# An antibody at the helical face of HypA

The surface this antibody covers on HypA, a bacterial hydrogenase maturation factor, centres on a helix and the loop leading into it. Hydrophobic side chains lie among glutamates, a histidine and an asparagine, with the target's N-terminus close by.

Target sequence: MVQSLLGLVEQYAEESGAHAVTKVVVQIGVLSGIEPHLLEIAFNTFKEGTVAQDAELVMEIEPLRLVCQDCGGEFSKEELSAVCPGCGSLNTEITGGEDMYLKSLEMECDEEKAEG

Starting antibody Fv: VH: QVQLVESGGGVVRPGRSLRLSCAASGFTFSDYGMNWVRQAPGKGLEWVAYITDKGHTKYYRDSVKGRFTISRDDSKNTLYLQMNSLRTEDTAVYYCARLKFPFLDDFSASLYMDVWGLGTTVTVSS VL: DIVMTQSPLSLSVTPGEPASISCRSSQSLLDIDGATYLDWYLQKPGHSPQLLIYLVSRRFSGVPDRFSGSGSGTEYTLKISRVEAEDVGVYYCMQNLQIPYTFGQGTKLEIK

Co-folded model of the target and the binder:
């Protein structure tokens, strides 16, 4: 998990010409199976020796988002519940909160260092 | 030697405050997350709080949220627990514990509390 | 919260005989990283806790090989192949998969 995240961070840093990444912002869905405290510990361990070695990890929790197939209402919950609050239906579909995404990076680029 | 030593315990009445300290030595304190774990008299272990190595993220058990604050001062190699609005159920020996995060030979991560302090006693009674 | 339940809560063992302590979790302790976050701690009388086993079955440095851990999913076991007088104390299983970290109730081991 973290090694894939850091691989992606390194890829974006290389594509942007950055020498350092200073902040990594991720969105963590409640259904992703990711435990934030474990992710943070692993990130801080594996970032050493990478372009992100001094980076801060910012974790934003994405709640479960659903749409009711019976009444069409959209709702979100921090708990794992599929019950529509508007009509009580169990016929709901998940529309968000299932994955982790790299949301943004802050980087330092070499443009001023490369000035001739 | 790697060592953790707690202090700041005492006997207080309900509603009062105490600040616990945990002095670390023999290792690079800023590389590690830290926990507080407590043990009521004659009872089992109960995790209280955790602070990350960088100090940006703090976690608490629900019964202490809003009353206790975990913090760290890496320049002094010291972990703190500020305990406000103390209740009789907070009576316990409080341990600090270092969270270690080693790599294994197969690059598996592991997570455990490898070094514990001696404990400091907090008694909350009327 | 993940509830950790130990059995037995008390155990009296003749020196040289085996001992077995069970721990059940209210949900799987397997993380998506493939690791199972279950530790065992021993608290000897008058002392602070000490780590015995991490990741279900891995012995911490200096722990005798008469201690072994096993299990998966929601059921875990600590075994002592030959109990010695120095093994007296209270044994705790503990999960650190999810915040809050939680311990079992403890199992007191005594020598007959």
């Amino acid at each position: 998990m973290v090694q894939s995240l850091l691989g992606l961070v390194e890829q974006y840093a290389e594509e942007s010409g950055a020498h350092a990444v200073t902040k990594v912002v991720v969105q963590i869905g409640v259904l992703s199976g990711i435990e934030p405290h474990l992710l943070e510990i692993a990130f801080n361990t594996f970032k050493e020796g990478t372009v992100a070695q001094d980076a801060e990890l910012v974790m934003e929790i994405e709640p479960l988002r659903l749409v009711c197939q019976d009444c069409g209402g959209e709702f979100s919950k921090e708990e794992l519940s599929a019950v529509c609050p508007g009509c009580g239906s169990l016929n709901t579909e998940i529309t968000g909160g299932e994955d982790m995404y790299l949301k943004s990076l802050e980087m330092e680029c070499d443009e001023e260092k490369a000035e001739g | 030697q790697v060592q953790l030593v707690e202090s700041g315990g005492g006997v207080v009445r309900p509603g009062r405050s105490l600040r616990l300290s945990c002095a670390a030595s023999g290792f690079t304190f800023s590389d590690y997350g830290m926990n507080w774990v407590r043990q009521a008299p004659g009872k089992g272990l109960e995790w209280v709080a955790y602070i990350t190595d960088k100090g940006h993220t703090k976690y608490y058990r629900d019964s202490v949220k809003g009353r206790f604050t975990i913090s760290r001062d890496d320049s002094k190699n010291t972990l703190y627990l500020q305990m406000n609005s103390l209740r009789t159920e907070d009576t316990a020996v409080y341990y600090c514990a270092r969270l270690k995060f080693p790599f294994l030979d197969d690059f598996s991560a592991s997570l455990y509390m490898d070094v514990w302090g001696l404990g400091t006693t907090v008694t909350v009674s009327s | 919260d993940i509830v950790m339940t130990q059995s037995p809560l008390s155990l009296s063992v003749t020196p040289g005989e085996p001992a077995s302590i069970s721990c059940r979790s209210s949900q799987s302790l397997l993380d998506i990283d493939g690791a199972t976050y279950l530790d065992w701690y021993l608290q000897k009388p008058g002392h602070s806790p000490q780590l015995l086993i991490y990741l279900v079955s891995r012995r911490f440095s200096g722990v005798p090989d008469r201690f072994s851990g096993s299990g998966s999913g929601t059921e875990y076991t600590l075994k002592i192949s030959r109990v010695e007088a120095e093994d007296v104390g209270v044994y705790y299983c503990m999960q650190n998969l999810q915040i809050p970290y939680t311990f079992g109730q403890g199992t007191k081991l005594e020598i007959k």

Binder residues carry H: for the heavy chain or L: for the light chain, and target residues have no prefix. Numbering is sequential along each chain. However plausible they look, the structures and binding effects here are all computed, not measured. Each mutant is made from, and compared with, the best design so far, called the template.

## The middle of the helix

Q: H:Gly33, in CDR-H1, makes no lasting contact with HypA. What follows from mutating H:Gly33 to Tyr?

A: Predicted affinity increases, and this mutant becomes the template. The tyrosine lies against Ile41 and hydrogen-bonds to Asn44. A ring tipped with a hydroxyl probably suits these neighbouring nonpolar and polar groups.

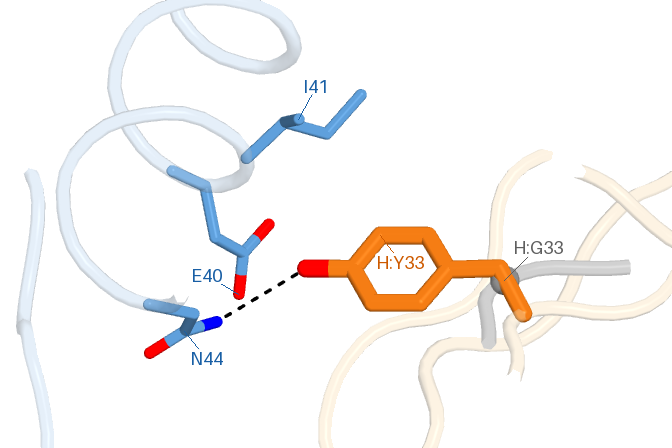
H:Gly33 to Tyr beside Glu40, Ile41 and Asn44, with the old residue gray, the new orange and the target's blue. Throughout, dashed lines are the polar contacts of just the one model drawn; a bond that most other predictions lack is treated as absent in the text.

Q: In CDR-H2, H:Tyr50 rests against His37, while H:Thr57 touches and hydrogen-bonds to Glu40. How does H:Tyr50 to Ile with H:Thr57 to Arg fare?

A: The pair is predicted to weaken binding greatly. Arginine forms a salt bridge with Glu40, reaches Met59 and bonds to the Leu57 backbone, but isoleucine loses His37, and H:Leu111 loses Ile41. The lost packing may outweigh the new polar contacts.

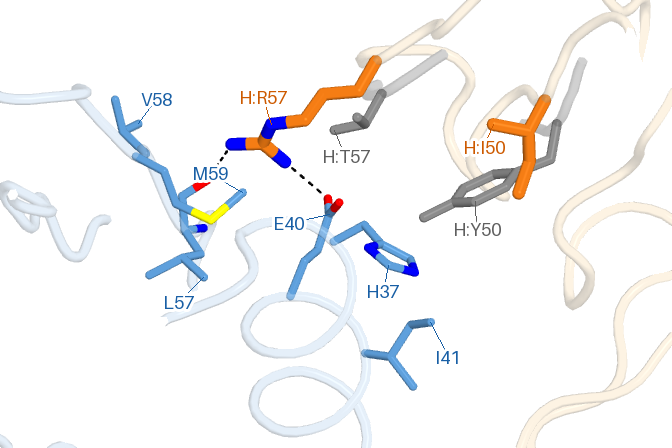
H:Tyr50 to Ile and H:Thr57 to Arg, with His37, Glu40, Leu57 and Met59.

## The loop and the two ends of the helix

Q: L:Ile32 in CDR-L1 contacts Met1, Gly33 and Ile34, and L:Ile99 in CDR-L3 contacts His37. What about L:Ile32 to Leu with L:Ile99 to Thr?

A: Predicted affinity decreases sharply, and the antibody cannot be placed reliably on HypA. Altered branching or added polarity could disturb the fit, but there are no trustworthy contacts to settle it.

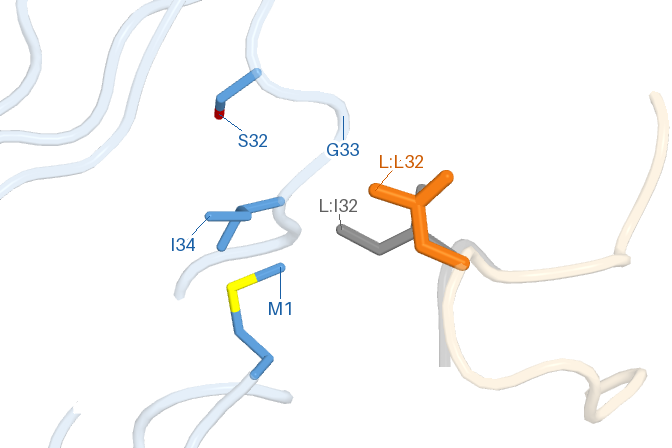
L:Ile32 to Leu, overlaid on the template's pose near Met1, Gly33 and Ile34.

Q: H:Ala109 in CDR-H3 grazes Ile41, and L:Asp31 in CDR-L1 sits against Leu38. What comes of H:Ala109 to Ile with L:Asp31 to Tyr?

A: Together they are predicted to strengthen binding, and both enter the template. Isoleucine reaches Thr45 and Phe46. Tyrosine covers Ile34, Glu35 and Leu38 and hydrogen-bonds to the Glu35 backbone. Broader packing and the removal of a negative charge near Glu35 may both help, though the two mutations cannot be separated here.

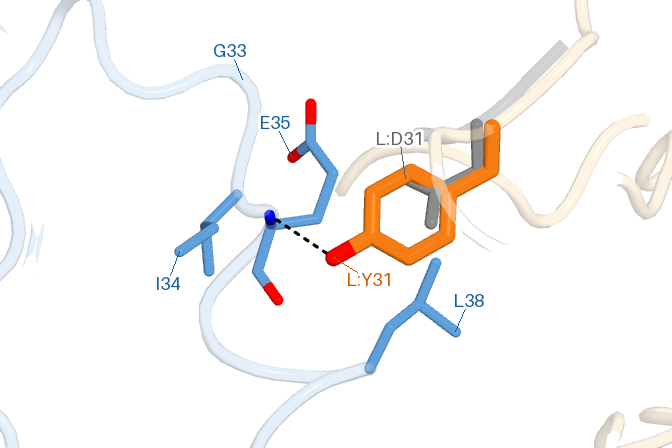
L:Asp31 to Tyr beside Ile34, Glu35 and Leu38.

Q: With those contacts in place, what is the effect of H:Ile109 to Met together with L:Tyr31 back to Asp?

A: Predicted affinity decreases greatly, and no dependable bound arrangement emerges. Losing the tyrosine's hold on the loop is a plausible cause, although methionine could contribute.

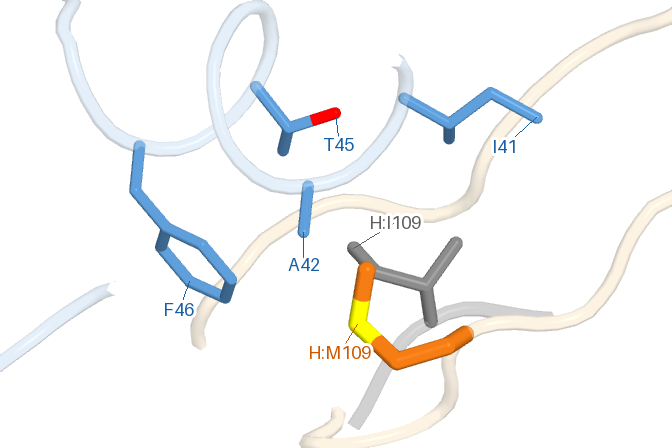
H:Ile109 to Met, overlaid on the template's pose near Ile41, Thr45 and Phe46.

## Around His37 and Ile41

Q: H:Tyr59 in CDR-H2 and L:Ile99 both lean on His37. What happens with H:Tyr59 to Ile and L:Ile99 to Gln?

A: These mutations are predicted to weaken binding. Glutamine still meets His37, but the new isoleucine does not. H:Leu111 also loses Ile41, and L:Ile32 loses Ile34. Removing an aromatic neighbour of the histidine may loosen the wider interface.

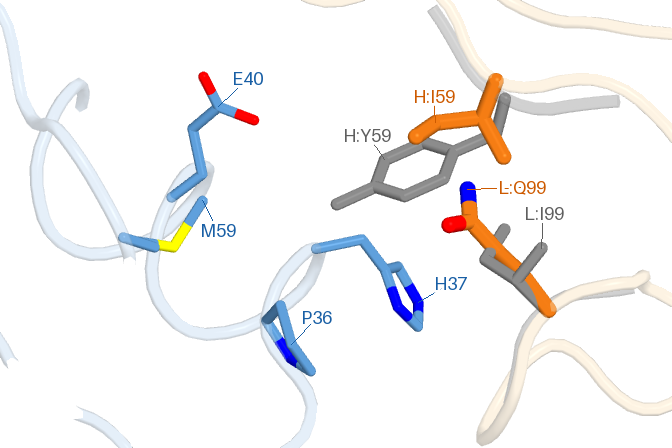
H:Tyr59 to Ile and L:Ile99 to Gln around Pro36, His37 and Glu40.

Q: H:Leu111, in CDR-H3, lies against Ile41. What does H:Leu111 to Ile do?

A: Predicted affinity stays about the same, so the template keeps leucine. Isoleucine also contacts Ile41, suggesting that either hydrophobic shape fits.

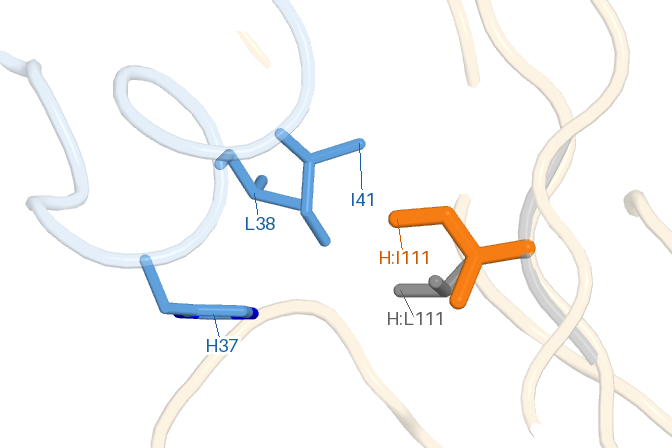
H:Leu111 to Ile near His37, Leu38 and Ile41.

Q: H:Ile109 contacts Thr45 and Phe46, while L:Leu97 in CDR-L3 only brushes Glu35, His37 and Leu38. How about H:Ile109 to Met with L:Leu97 to Phe?

A: Predicted binding hardly changes, and neither is kept. Methionine settles against Ile41 and Ala42, and phenylalanine against Glu35. Since methionine is tolerated here, the earlier large drop more likely came from losing L:Tyr31.

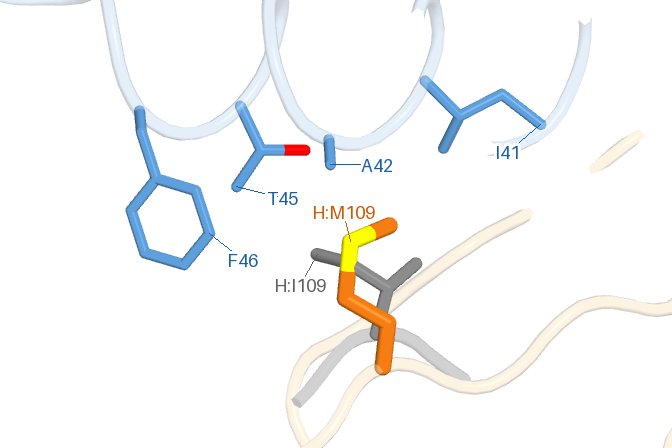
H:Ile109 to Met beside Ile41, Ala42, Thr45 and Phe46.

Q: H:Phe107 in CDR-H3 meets Phe46, and L:Tyr101 in CDR-L3 meets His37. What results from H:Phe107 to Gly with L:Tyr101 to Phe?

A: Predicted affinity holds roughly level, and the template stands. The light-chain ring keeps His37 without its hydroxyl. Glycine loses Phe46, H:Ile109 trades Thr45 and Phe46 for Leu38, and H:Leu111 leaves Ile41. Meanwhile H:Phe103 gains Ile41 and Ala42, so repacking of CDR-H3 may compensate.

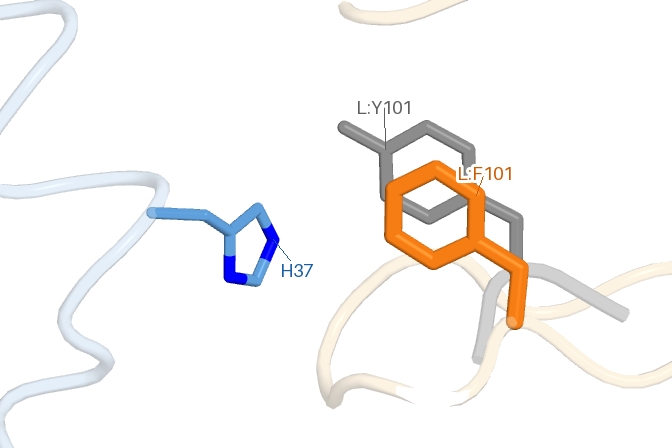
L:Tyr101 to Phe next to His37.

## Around Glu40 and Leu38

Q: H:Thr57 bonds to Glu40, and L:Tyr31 spans Ile34, Glu35 and Leu38. Where do H:Thr57 to Ser and L:Tyr31 to Leu lead?

A: Predicted affinity decreases. Serine keeps the Glu40 hydrogen bond, joined by H:Tyr59, but lacks threonine's packing. Leucine gives up Ile34 and the bond to the Glu35 backbone, while H:Ile109 and H:Leu111 lose helix contacts. The smaller side chains probably cover this surface less well.

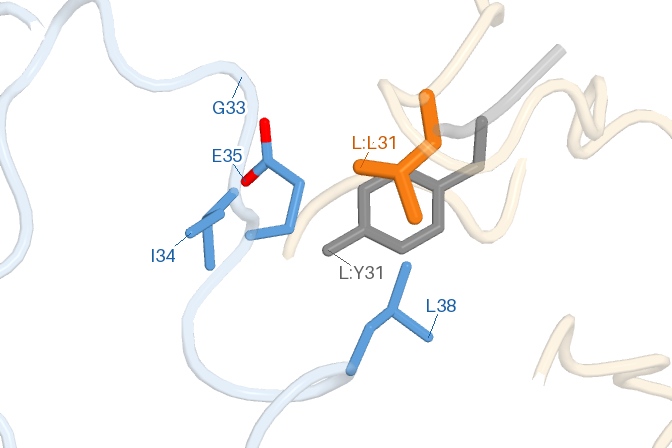
L:Tyr31 to Leu with Ile34, Glu35 and Leu38.

Q: With H:Thr57 on Glu40 and H:Ile109 on Thr45 and Phe46, what do H:Thr57 to Asp and H:Ile109 to Glu bring?

A: They are predicted to weaken binding severely. Aspartate sits close to the like-charged Glu40, and glutamate finds no stable partner. Repulsion and lost hydrophobic packing are likely causes, despite a new bond from H:Tyr59 to Glu40.

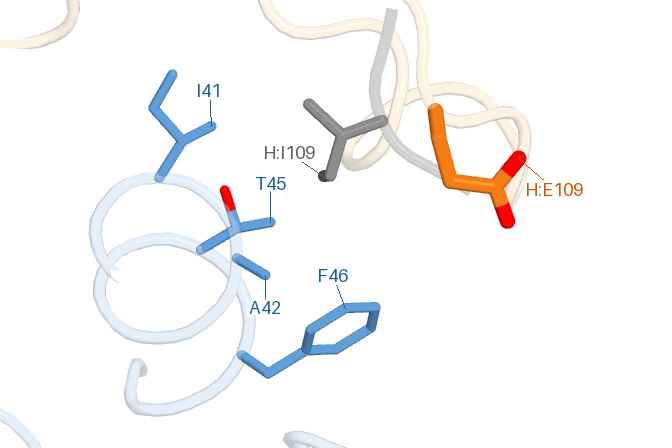
H:Ile109 to Glu, shown with Ile41, Thr45 and Phe46.

Q: L:Tyr37 in CDR-L1 touches Leu38, and L:Ile99 touches His37. What about L:Tyr37 to Trp with L:Ile99 to Val?

A: There is little change in predicted affinity, and neither is carried forward. Each replacement keeps its partner, presumably because one remains aromatic and the other branched and nonpolar.

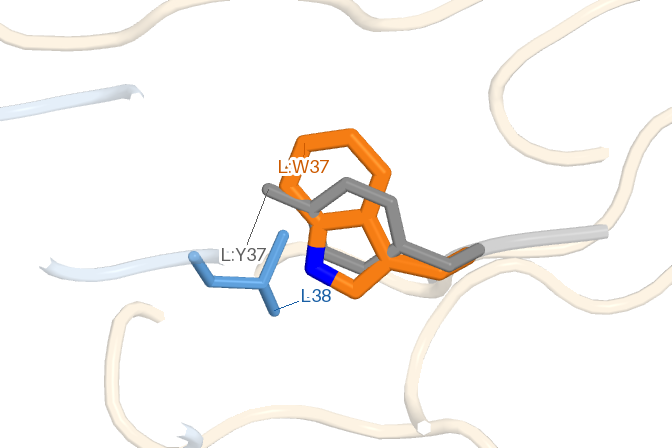
L:Tyr37 to Trp beside Leu38.

## Along CDR-H3

Q: H:Phe103 rests on Thr45 and Phe46, while L:Asn96 in CDR-L3 skims His37 and Leu38. What follows from H:Phe103 to Pro with L:Asn96 to Leu?

A: Predicted affinity increases, and both join the template. Each new residue has much the same contacts as the old, while H:Phe107 gains Val2. Proline may steady the loop and leucine may suit its nonpolar neighbour, but the contacts explain little and single out neither mutation.

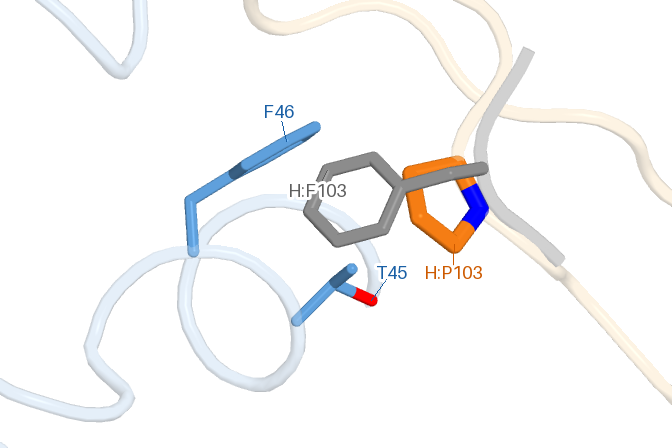
H:Phe103 to Pro beside Thr45 and Phe46.

Q: H:Asp105 has no regular partner on HypA. How does H:Asp105 to Ile fare?

A: Predicted binding is essentially unchanged, and aspartate stays. Isoleucine finds no partner either, so the position probably lies outside the interface.

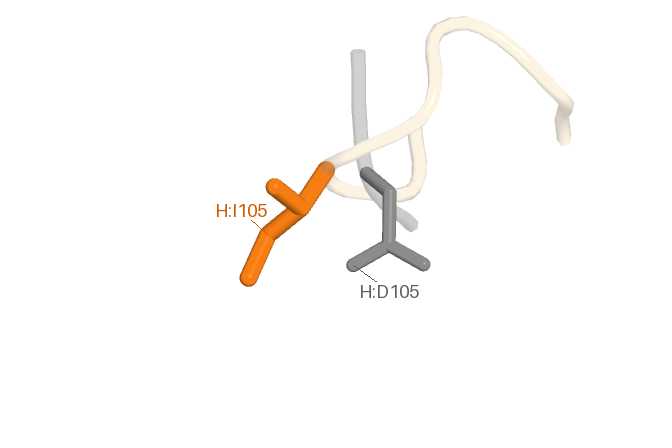
H:Asp105 to Ile, with no target residue near enough to draw.

Q: H:Ile109 now contacts Ile41 and Phe46, and L:Tyr37 still contacts Leu38. What comes of H:Ile109 to Ala with L:Tyr37 to Arg?

A: Predicted affinity remains similar, and the template is retained. Alanine only grazes Ile41 and Thr45, while arginine lies against Leu38, perhaps using its nonpolar stem. H:Phe107 loses Phe46 and L:Ile32 loses Met1, but H:Leu111 regains Ile41. A large side chain at H:109 therefore seems dispensable here.

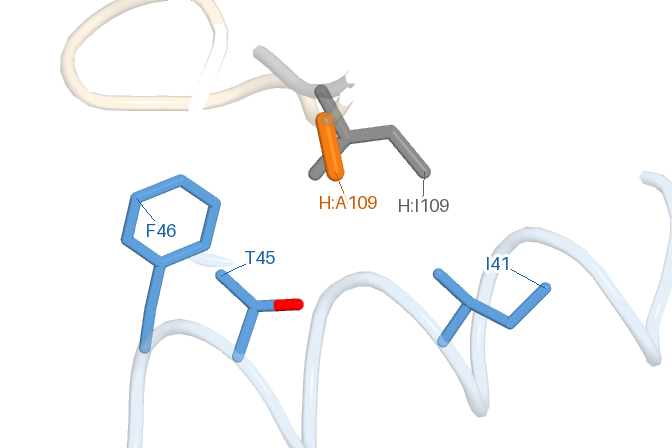
H:Ile109 to Ala near Ile41, Thr45 and Phe46.

Q: In this template H:Leu111 makes only glancing contact with Leu38 and Ile41. What does H:Leu111 to Asp do?

A: The mutation is predicted to weaken binding. Aspartate brushes the same residues, H:Phe107 loses Val2, and a backbone hydrogen bond to His37 passes from L:Leu97 to L:Leu96. Placing a charge beside hydrophobic side chains is probably costly even where contact is light.

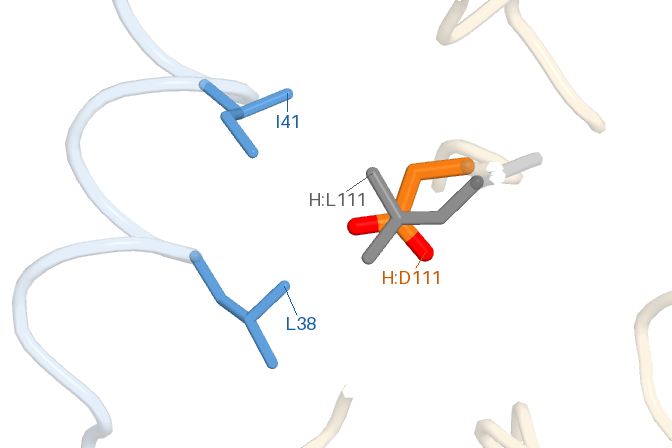
H:Leu111 to Asp beside Leu38 and Ile41.

## The whole interface

The best design overall carries H:Gly33 to Tyr, H:Phe103 to Pro, H:Ala109 to Ile, L:Asp31 to Tyr and L:Asn96 to Leu. Its predicted affinity is far above that of the starting antibody, and its interface is modelled with confidence.

Final antibody Fv: VH: QVQLVESGGGVVRPGRSLRLSCAASGFTFSDYYMNWVRQAPGKGLEWVAYITDKGHTKYYRDSVKGRFTISRDDSKNTLYLQMNSLRTEDTAVYYCARLKFPPLDDFSISLYMDVWGLGTTVTVSS VL: DIVMTQSPLSLSVTPGEPASISCRSSQSLLYIDGATYLDWYLQKPGHSPQLLIYLVSRRFSGVPDRFSGSGSGTEYTLKISRVEAEDVGVYYCMQLLQIPYTFGQGTKLEIK

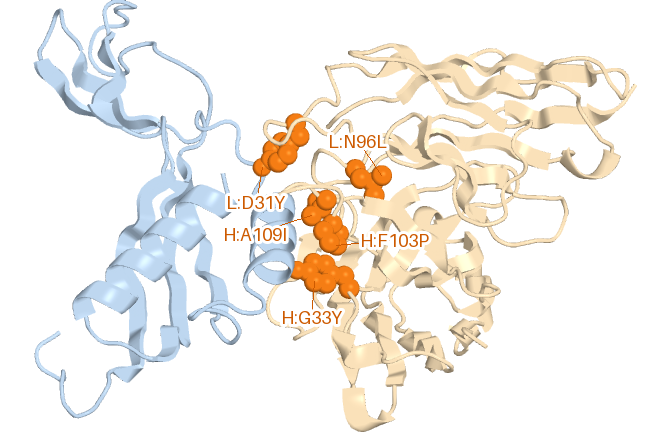
The final complex, with HypA pale blue, the antibody pale orange and side chains that differ from the start as orange spheres.

The predictions favor tyrosines that combine packing with a hydrogen bond: H:Tyr33 at Ile41 and Asn44, and L:Tyr31 at Ile34, Glu35 and Leu38. Only the first is tested alone, but both mutants that remove the second lower predicted affinity.

They also favor surrounding His37 with aromatic and nonpolar side chains, including H:Tyr59, L:Ile99 and L:Tyr101, and meeting Glu40 with a neutral hydrogen-bond donor such as H:Thr57. L:Ile32 and L:Gln98 hold the loop, while H:Phe101, H:Pro103, H:Phe107 and H:Ile109 give hydrophobic cover from Ile41 to Phe46, with some freedom in shape. H:Pro103 is favored as a pair with L:Leu96.

The predictions argue against aspartate at H:111. On the less direct evidence of paired mutations, they also discourage acidic side chains at H:57, H:109 and L:31, removing the rings at H:50 and H:59, and combining leucine at L:32 with threonine at L:99.